# Mutations in a minibinder against a Roadblock/LC7 family protein

The target is a Roadblock/LC7 family protein from Nitrososphaeria.

Target sequence: MNDNFYQQRLDEIFQENDIRFAGFIDSKGSLIRGKFREDIVPFETNDEQQKIFRELAYRVATRKNFDYSMGPVKYSASRREKLVMMSFPLKKNILLITTEPNVNIDRLAYKILQILEK

Starting minibinder sequence: SDPAKELASLMSEAENDIAIEAFFELEEKGESADEIMKKLAKVFVKAAGGDKEKAAKQQKAFVKVLDEIWGDEDEVVKEMAKDIGKADAFVAKV

The two are predicted to dock like this:
Amino acid sequence: MNDNFYQQRLDEIFQENDIRFAGFIDSKGSLIRGKFREDIVPFETNDEQQKIFRELAYRVATRKNFDYSMGPVKYSASRREKLVMMSFPLKKNILLITTEPNVNIDRLAYKILQILEK
Amino acid sequence: SDPAKELASLMSEAENDIAIEAFFELEEKGESADEIMKKLAKVFVKAAGGDKEKAAKQQKAFVKVLDEIWGDEDEVVKEMAKDIGKADAFVAKV
């Protein structure tokens, strides 16, 4: 998988106005490629972000155990008061997205899934 | 055997979330592998409803998952994996 794959999809994702952060994260919780939208001041510190990525990698790894009965996870979302976090498990990595709080989660998630399927 | 499947058979996703959050907090504080194993044993005994044999299995499976993900780069995880045989002893002290 080359850098064009990640950058092209990130460019499409950032066409959505409500995106705060989008990034592809490997199975160990390391950022492959991603960024905050230019005008965003992150809520989390760099250390907190690394913890978020590691927790996400762990959760995706452990959730695969139910794929045999429930099918693979398409996306997960957490709605917080100040933001929405959405994760999209992929074959070898994970797309993490954060958004402004008042998004329609399912509508955005299906747009993101279409971008990932390209 | 698949340690993530074993762990899922031994504890709920919510209990597992408590364990992984505790691990990250203890690692961030700079706790040694032995201290982390000792403190996580309390989490696993609670998750197992006091069943220490089950708690030891939970702890071993949990460490195997950590080792599978980070055993090649995380020194604390490497040390915990070396200490996996001590899980029964850590749990017994709870």
């Amino acid at each position: 998988m080359n850098d064009n794959f990640y950058q092209q999809r990130l460019d499409e994702i950032f066409q959505e106005n409500d995106i705060r952060f989008a990034g592809f994260i490997d199975s160990k919780g390391s950022l492959i490629r991603g960024k905050f939208r230019e005008d965003i001041v992150p809520f989390e510190t760099n250390d907190e972000q690394q913890k978020i990525f590691r927790e996400l990698a762990y959760r995706v790894a452990t959730r695969k155990n139910f794929d045999y009965s429930m099918g693979p996870v398409k996306y997960s979302a957490s709605r917080r008061e100040k933001l929405v976090m959405m994760s999209f498990p992929l074959k070898k990595n994970i797309l993490l997205i954060t958004t402004e709080p008042n998004v329609n989660i399912d509508r955005l998630a299906y747009k993101i899934l279409q971008i990932l399927e390209k | 055997s698949d340690p993530a499947k074993e762990l899922a058979s031994l504890m709920s996703e919510a209990e597992n979330d408590i364990a992984i959050e505790a691990f990250f907090e203890l690692e961030e504080k700079g706790e040694s592998a032995d201290e982390i194993m000792k403190k996580l044993a309390k989490v696993f005994v609670k998750a197992a409803g006091g069943d220490k044999e089950k708690a030891a299995k939970q702890q071993k499976a949990f460490v195997k998952v950590l080792d599978e993900i980070w055993g090649d780069e995380d020194e604390v995880v490497k040390e915990m994996a070396k200490d996996i045989g001590k899980a029964d002893a850590f749990v017994a002290k709870v």

Every complex described here is a computed model, and every binding outcome is a prediction drawn from such models rather than a measurement.

## Phe24His and Leu66Tyr

Together, Phe24His and Leu66Tyr are predicted to be strongly deleterious. In the parent (the best design so far, here the starting one), Phe24 in helix 2 lies against the target's Lys51, Arg54 and Glu55, while Leu66 in helix 4 meets the target's Tyr58. The variant cannot be placed reliably on the target, so its contacts are unknown and neither mutation can be singled out. The parent is kept.

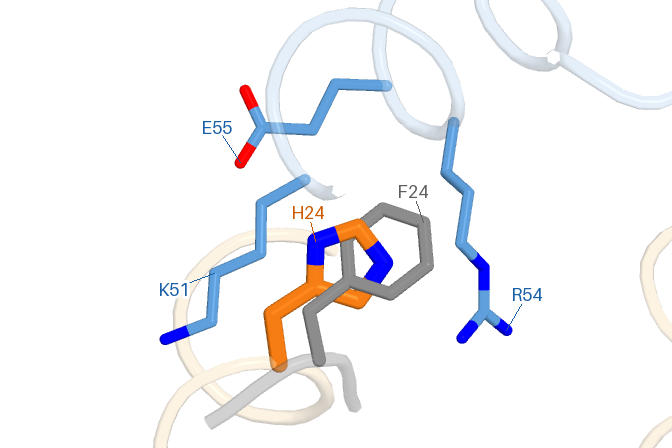
Phe24His beside the target's Lys51, Arg54 and Glu55, with the old side chain in gray, the new one in orange and target residues in blue. Dashes in these pictures mark polar contacts in a single prediction; the description keeps to bonds found in a majority of the models.

## Glu13Trp

Glu13Trp is predicted to be neutral. Glu13, in helix 2, forms a salt bridge with the target's Arg63, and tryptophan packs against that same residue. Arginine can pair with either an acid or an aromatic ring, so one interaction may simply replace the other. Glu13 stays.

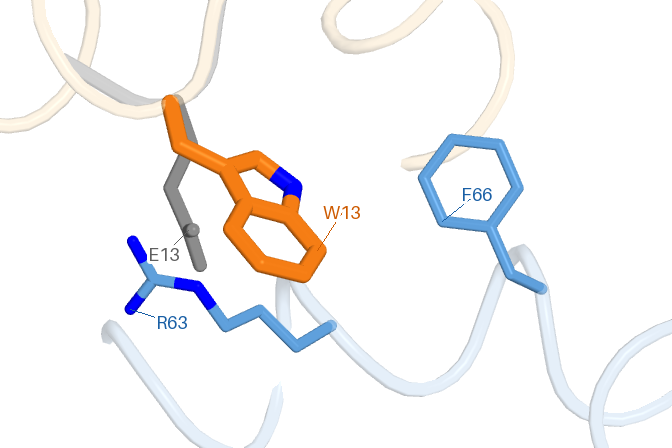
Glu13Trp with the target's Arg63 and Phe66.

## Phe24Asp

Predicted binding is about the same with Phe24Asp. Aspartate still touches the target's Lys51 and trades the ring's other packing for a salt bridge to Arg54, but it puts a negative charge near the target's Glu55. The binder's Glu21 also gains a salt bridge to the target's Arg59. Gains and losses plausibly cancel, suggesting that position 24 need not be aromatic. The mutation is not adopted.

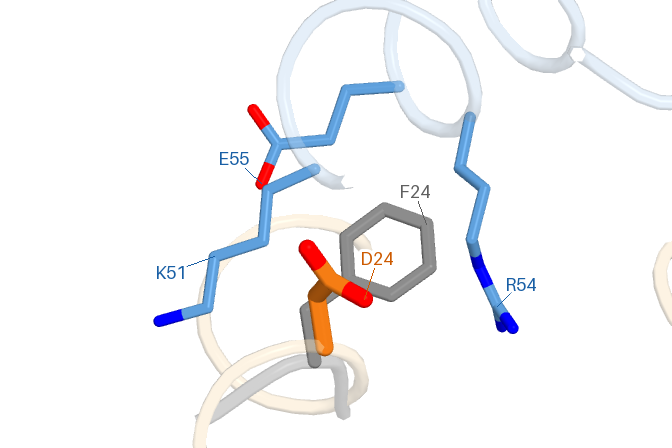
Phe24Asp with the target's Lys51, Arg54 and Glu55.

## Glu28Asp

The prediction for Glu28Asp is neutral. Glu28, in helix 2, only grazes the target's Lys51, whereas aspartate forms a salt bridge with it. Surface ion pairs often yield little because both partners must give up water, which may be the case here. The parent is unchanged.

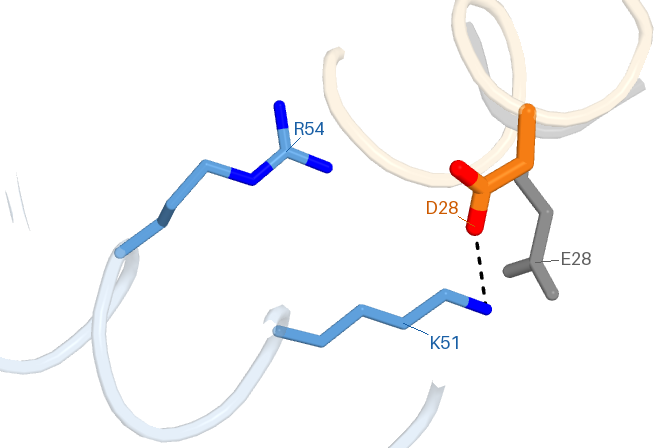
Glu28Asp with the target's Lys51 and Arg54.

## Leu66Tyr

With Leu66Tyr alone, the binder is predicted to bind much more weakly. Leucine packs against the target's Tyr58, and with tyrosine in its place no dependable complex emerges. A larger, hydroxyl-bearing ring may not fit this space. This mutation is enough to account for the first variant's result, though that does not show Phe24His to be harmless. Leu66 is retained.

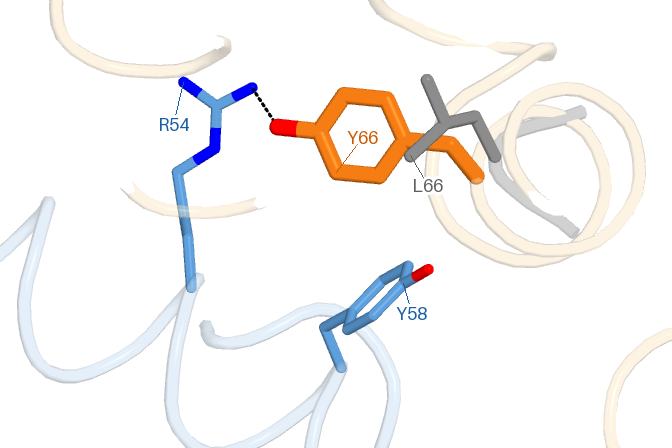
Leu66Tyr with the target's Arg54 and Tyr58.

## Ile69Val

Ile69Val is predicted to be deleterious. Ile69, in helix 4, makes a backbone hydrogen bond to the target's Lys28 and packs against its Tyr58. Valine preserves the hydrogen bond but, one carbon smaller, loses the tyrosine contact. That loss probably outweighs a new contact between the binder's Ala4 and the target's Thr62. Isoleucine stays.

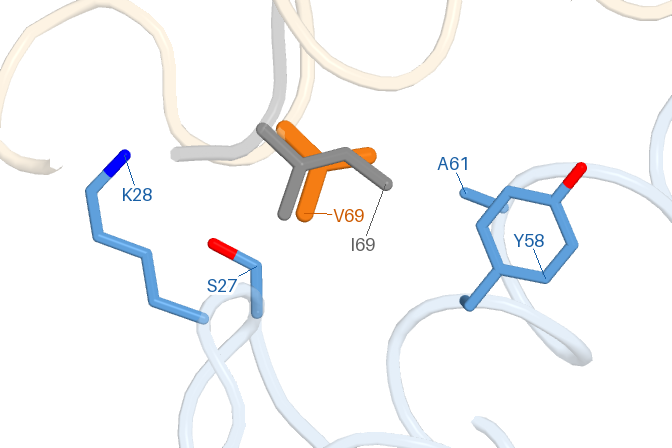
Ile69Val with the target's Ser27, Lys28, Tyr58 and Ala61.

## Glu25His

Glu25His leaves predicted binding essentially unchanged. Glutamate and histidine at this helix 2 position both merely brush the target's Lys51, so there seems little to gain or lose. Added contacts from the binder's Ala4 and Ala8 bring no evident benefit, and the parent is kept.

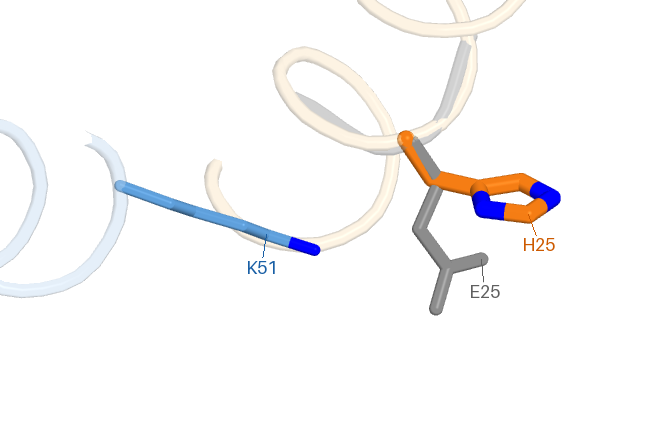
Glu25His with the target's Lys51.

## Val65Ile

Val65Ile is predicted to be beneficial. Val65, in helix 4, packs against the target's Tyr58, and isoleucine holds that contact while also reaching the target's Thr62. The extra carbon likely fills spare room without changing the side chain's nonpolar, branched character. In helix 1, the binder's Ala4, Lys5 and Ala8 gain contacts with the target's Thr62, Tyr68 and Asn65, respectively. This variant becomes the parent.

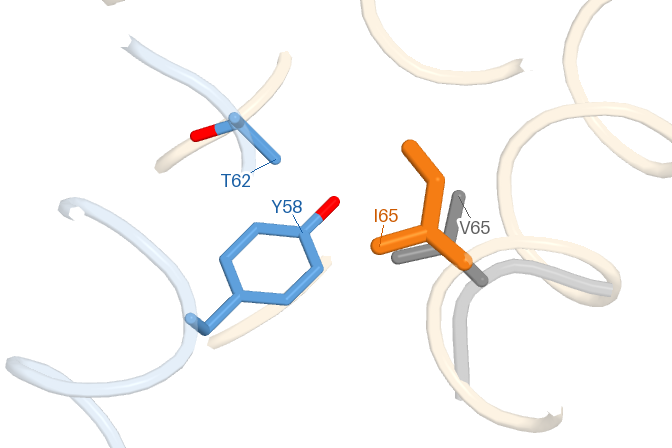
Val65Ile with the target's Tyr58 and Thr62.

## Phe24His and Asp72Ala

The combination of Phe24His and Asp72Ala is predicted to bind far more weakly. In the current parent, Phe24 rests on the target's Arg54 and Glu55, and Asp72, in a binder loop, forms a salt bridge with the target's Lys28. Alanine cannot make that bridge, but the variant's placement is too uncertain to show what happens at either site. The cost could come from one mutation or both, and neither is carried forward.

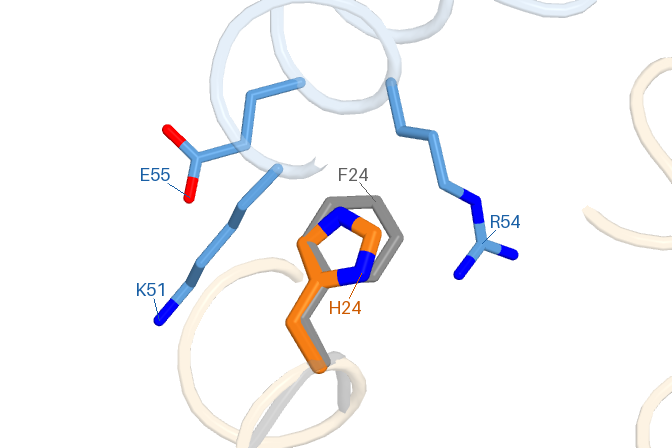
Phe24His, with the variant superimposed on the parent's pose, beside the target's Lys51, Arg54 and Glu55.

## Glu27Asp

Weaker binding is predicted for Glu27Asp. Both acids form a salt bridge from helix 2 to the target's Arg54, so the contacts alone do not explain the difference. Aspartate's shorter reach or its lower preference for helices could be responsible. Glu27 remains.

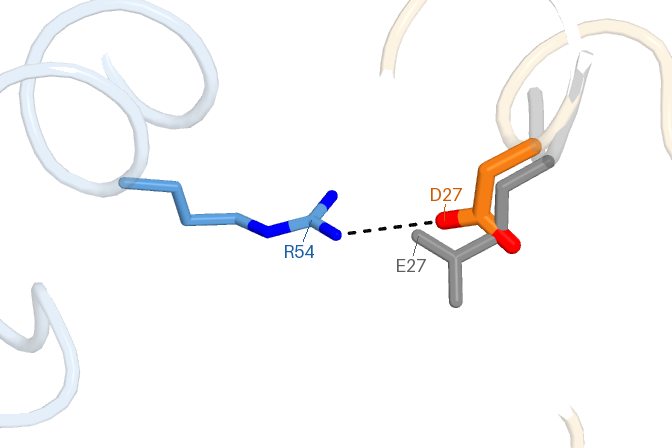
Glu27Asp with the target's Arg54.

## Glu21His

Glu21His is predicted to have no appreciable effect. Glu21, in helix 2, pairs with the target's Arg59 but also sits near the like-charged Glu55. Histidine gives up the salt bridge and instead packs against and hydrogen-bonds to that target glutamate, which the binder's acidic Asp17 now approaches. The exchange appears even, and the parent stands.

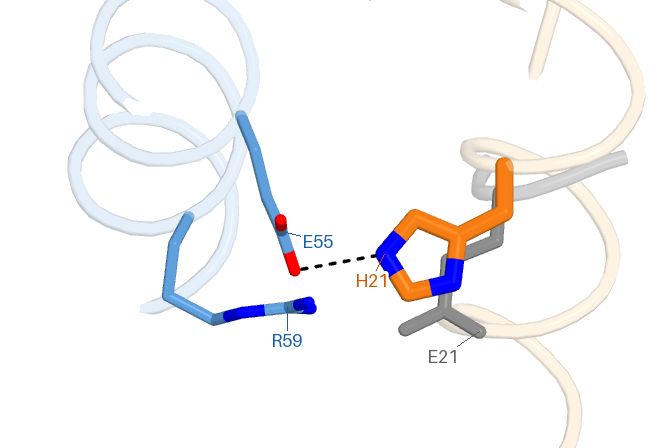
Glu21His with the target's Glu55 and Arg59.

## Ala4Gly

Ala4Gly is predicted to bind more weakly. The methyl group of Ala4, in helix 1, rests on the target's Thr62. Glycine loses this contact and makes a backbone hydrogen bond to the target's Asn65. The binder's Ala8 picks up the target's Phe66, but its Lys5 and Ile69 part from the target's Tyr68 and Ala61. Lost packing and glycine's tendency to loosen helices are both plausible causes. Ala4 is kept.

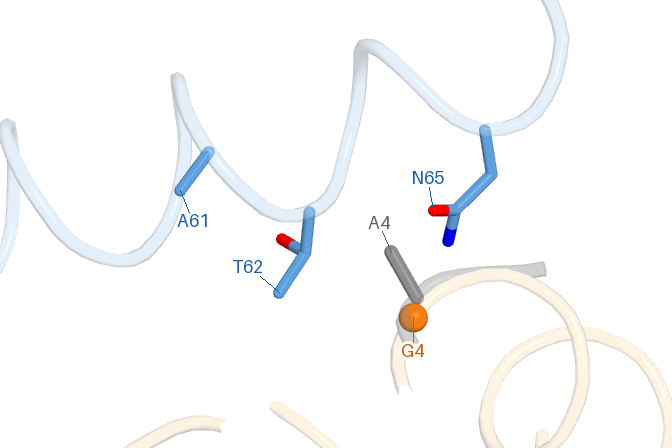
Ala4Gly with the target's Ala61, Thr62 and Asn65.

## Asp17Gln and Phe24Tyr

Asp17Gln with Phe24Tyr is predicted to be deleterious. In helix 2, Asp17 forms a salt bridge to the target's Arg59, which glutamine reduces to a hydrogen bond. Tyr24 packs against the target's Arg54 and Glu55 just as phenylalanine does. The lost charge pairing is the more visible change, but a cost from the added hydroxyl cannot be excluded. Both mutations are dropped.

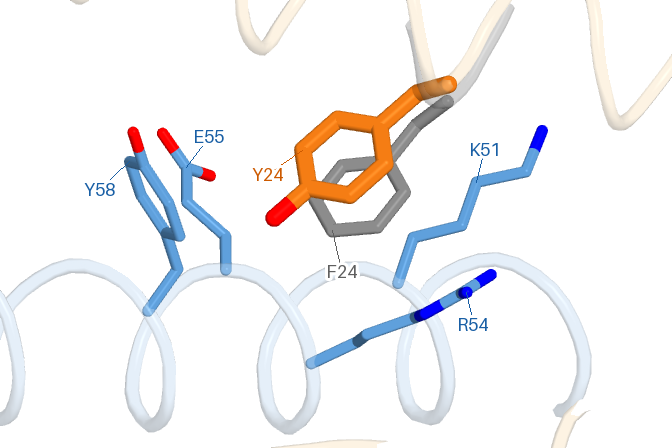
Phe24Tyr with the target's Lys51, Arg54, Glu55 and Tyr58.

## Asn16Gln and Trp70Phe

Much weaker binding is predicted when Asn16Gln accompanies Trp70Phe. Asn16, in helix 2, both hydrogen-bonds to and packs against the target's Tyr58, and glutamine keeps only the hydrogen bond. Trp70, in helix 4, lies against the target's Lys28 and Arg54 and hydrogen-bonds to the Lys28 backbone. Phenylalanine keeps the packing but has no ring NH to donate that bond. This is a plausible source of the loss, although the mutations are not separated and helix 1 contacts also shift. The parent is retained.

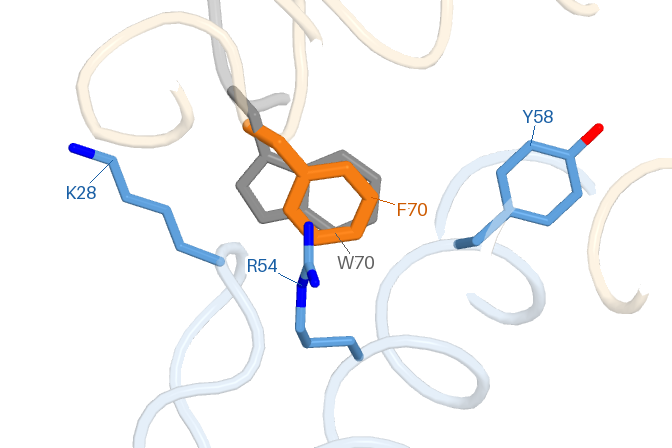
Trp70Phe with the target's Lys28, Arg54 and Tyr58.

## Phe24Leu

Phe24Leu is predicted to bind more tightly. Where the parent's phenylalanine touches the target's Arg54 and Glu55, leucine also reaches Lys51, as does the binder's Glu28. These target residues have nonpolar stems beneath their charged tips, and leucine may fit them better than a flat ring does, without aspartate's repulsion from Glu55. The predicted gain comes even though the binder's Lys5, Ala8 and Ile69 lose some packing and its Glu28 nears the target's Asp47. This variant is the new parent.

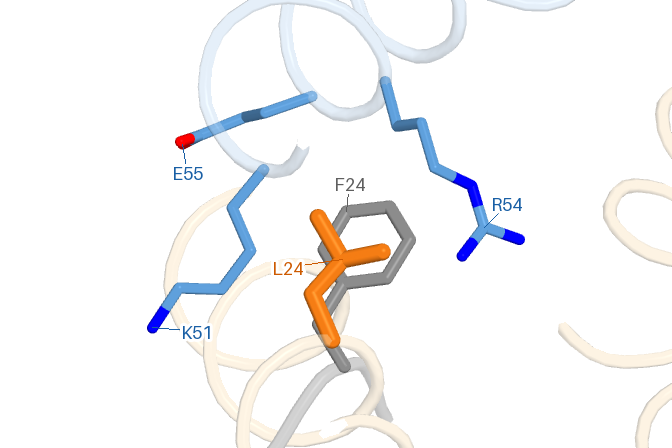
Phe24Leu with the target's Lys51, Arg54 and Glu55.

## Ile69Arg

Ile69Arg is predicted to weaken binding. Arginine still touches the target's Tyr58, but the backbone hydrogen bond to the target's Lys28 gives way to a hydrogen bond with the backbone of its Ser27. The binder's Ala4 and Ile65 both lose contact with the target's Thr62. A long, charged side chain may disturb the surrounding packing, so this position seems to need both isoleucine's size and its nonpolar character. Ile69 stays.

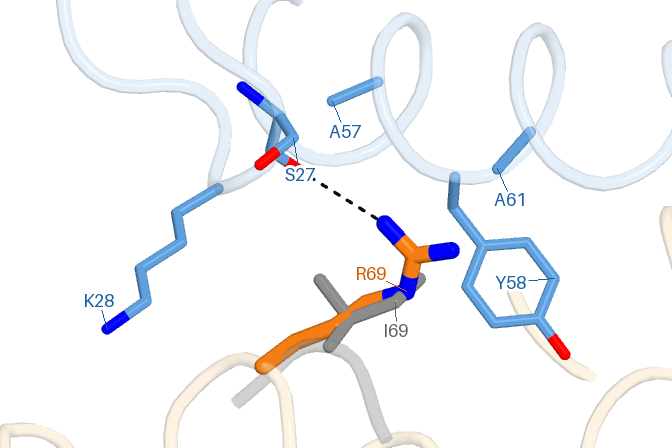
Ile69Arg with the target's Ser27, Lys28, Ala57, Tyr58 and Ala61.

## Lys5Ser and Asn16Gln

Lys5Ser together with Asn16Gln is predicted to be beneficial. Lys5, in helix 1, makes a backbone hydrogen bond to the target's Asn65, which serine hardly contacts. Gln16 again keeps the hydrogen bond to the target's Tyr58 without asparagine's packing, and the binder's Ile69 regains the target's Ala61. These contacts do not clearly explain the gain, and neither mutation can take sole credit. Since Gln16 is tolerated here, Trp70Phe becomes the likelier cause of the earlier pair's loss. Both mutations are carried forward.

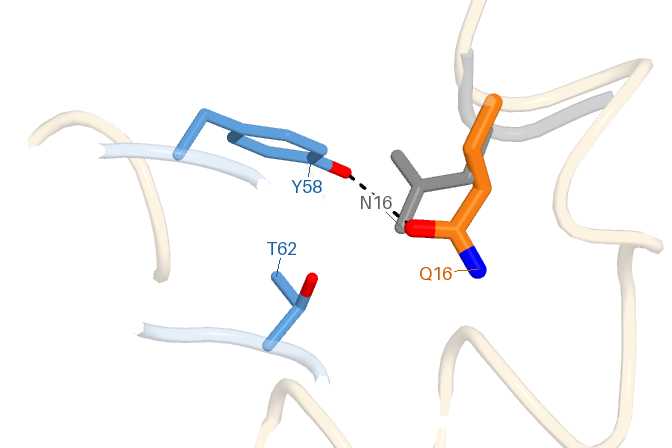
Asn16Gln with the target's Tyr58 and Thr62.

## The resulting design

The best design overall carries Lys5Ser, Asn16Gln, Phe24Leu and Val65Ile. It is predicted to bind far more tightly than the starting minibinder, and its interface is modeled with confidence.

Final sequence: SDPASELASLMSEAEQDIAIEAFLELEEKGESADEIMKKLAKVFVKAAGGDKEKAAKQQKAFVKILDEIWGDEDEVVKEMAKDIGKADAFVAKV

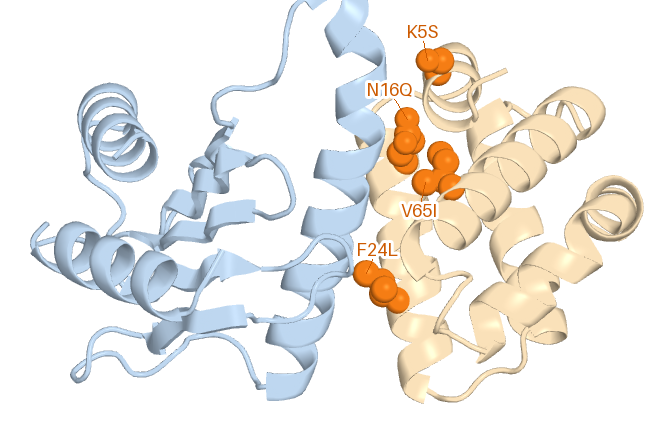
The whole final complex, with the target in pale blue, the binder in pale orange and the side chains that differ from the start as orange spheres.

## What the predictions favor against this target

The interface centers on the target's Tyr58, which is surrounded by the binder's Ile20, Phe62, Ile65, Leu66 and Ile69 and hydrogen-bonded by its Gln16. The predictions favor closely sized aliphatic side chains here: isoleucine at 65 and 69, and leucine at 66. Nearby, the binder's Ala4 joins Ile65 against the target's Thr62. Leucine is also preferred at binder position 24, across the target's Lys51, Arg54 and Glu55.

Around this core, the target's basic residues meet binder acids: Arg54 pairs with Glu27 and Asp74, Arg59 with Asp17, and Lys28 with Asp72. Glutamate is favored over aspartate at 27. Asp17, Asp72 and Trp70, with its hydrogen bond to the target's backbone, appear worth keeping, although each was changed only alongside another mutation. Binder positions 13, 21, 25 and 28 tolerate the substitutions tried, and an added salt bridge does not by itself ensure a predicted gain.

The predictions argue against tyrosine at binder position 66, valine or arginine at 69, and glycine at 4. Histidine and tyrosine at 24 also call for caution, though they appear only in unfavorable double mutants.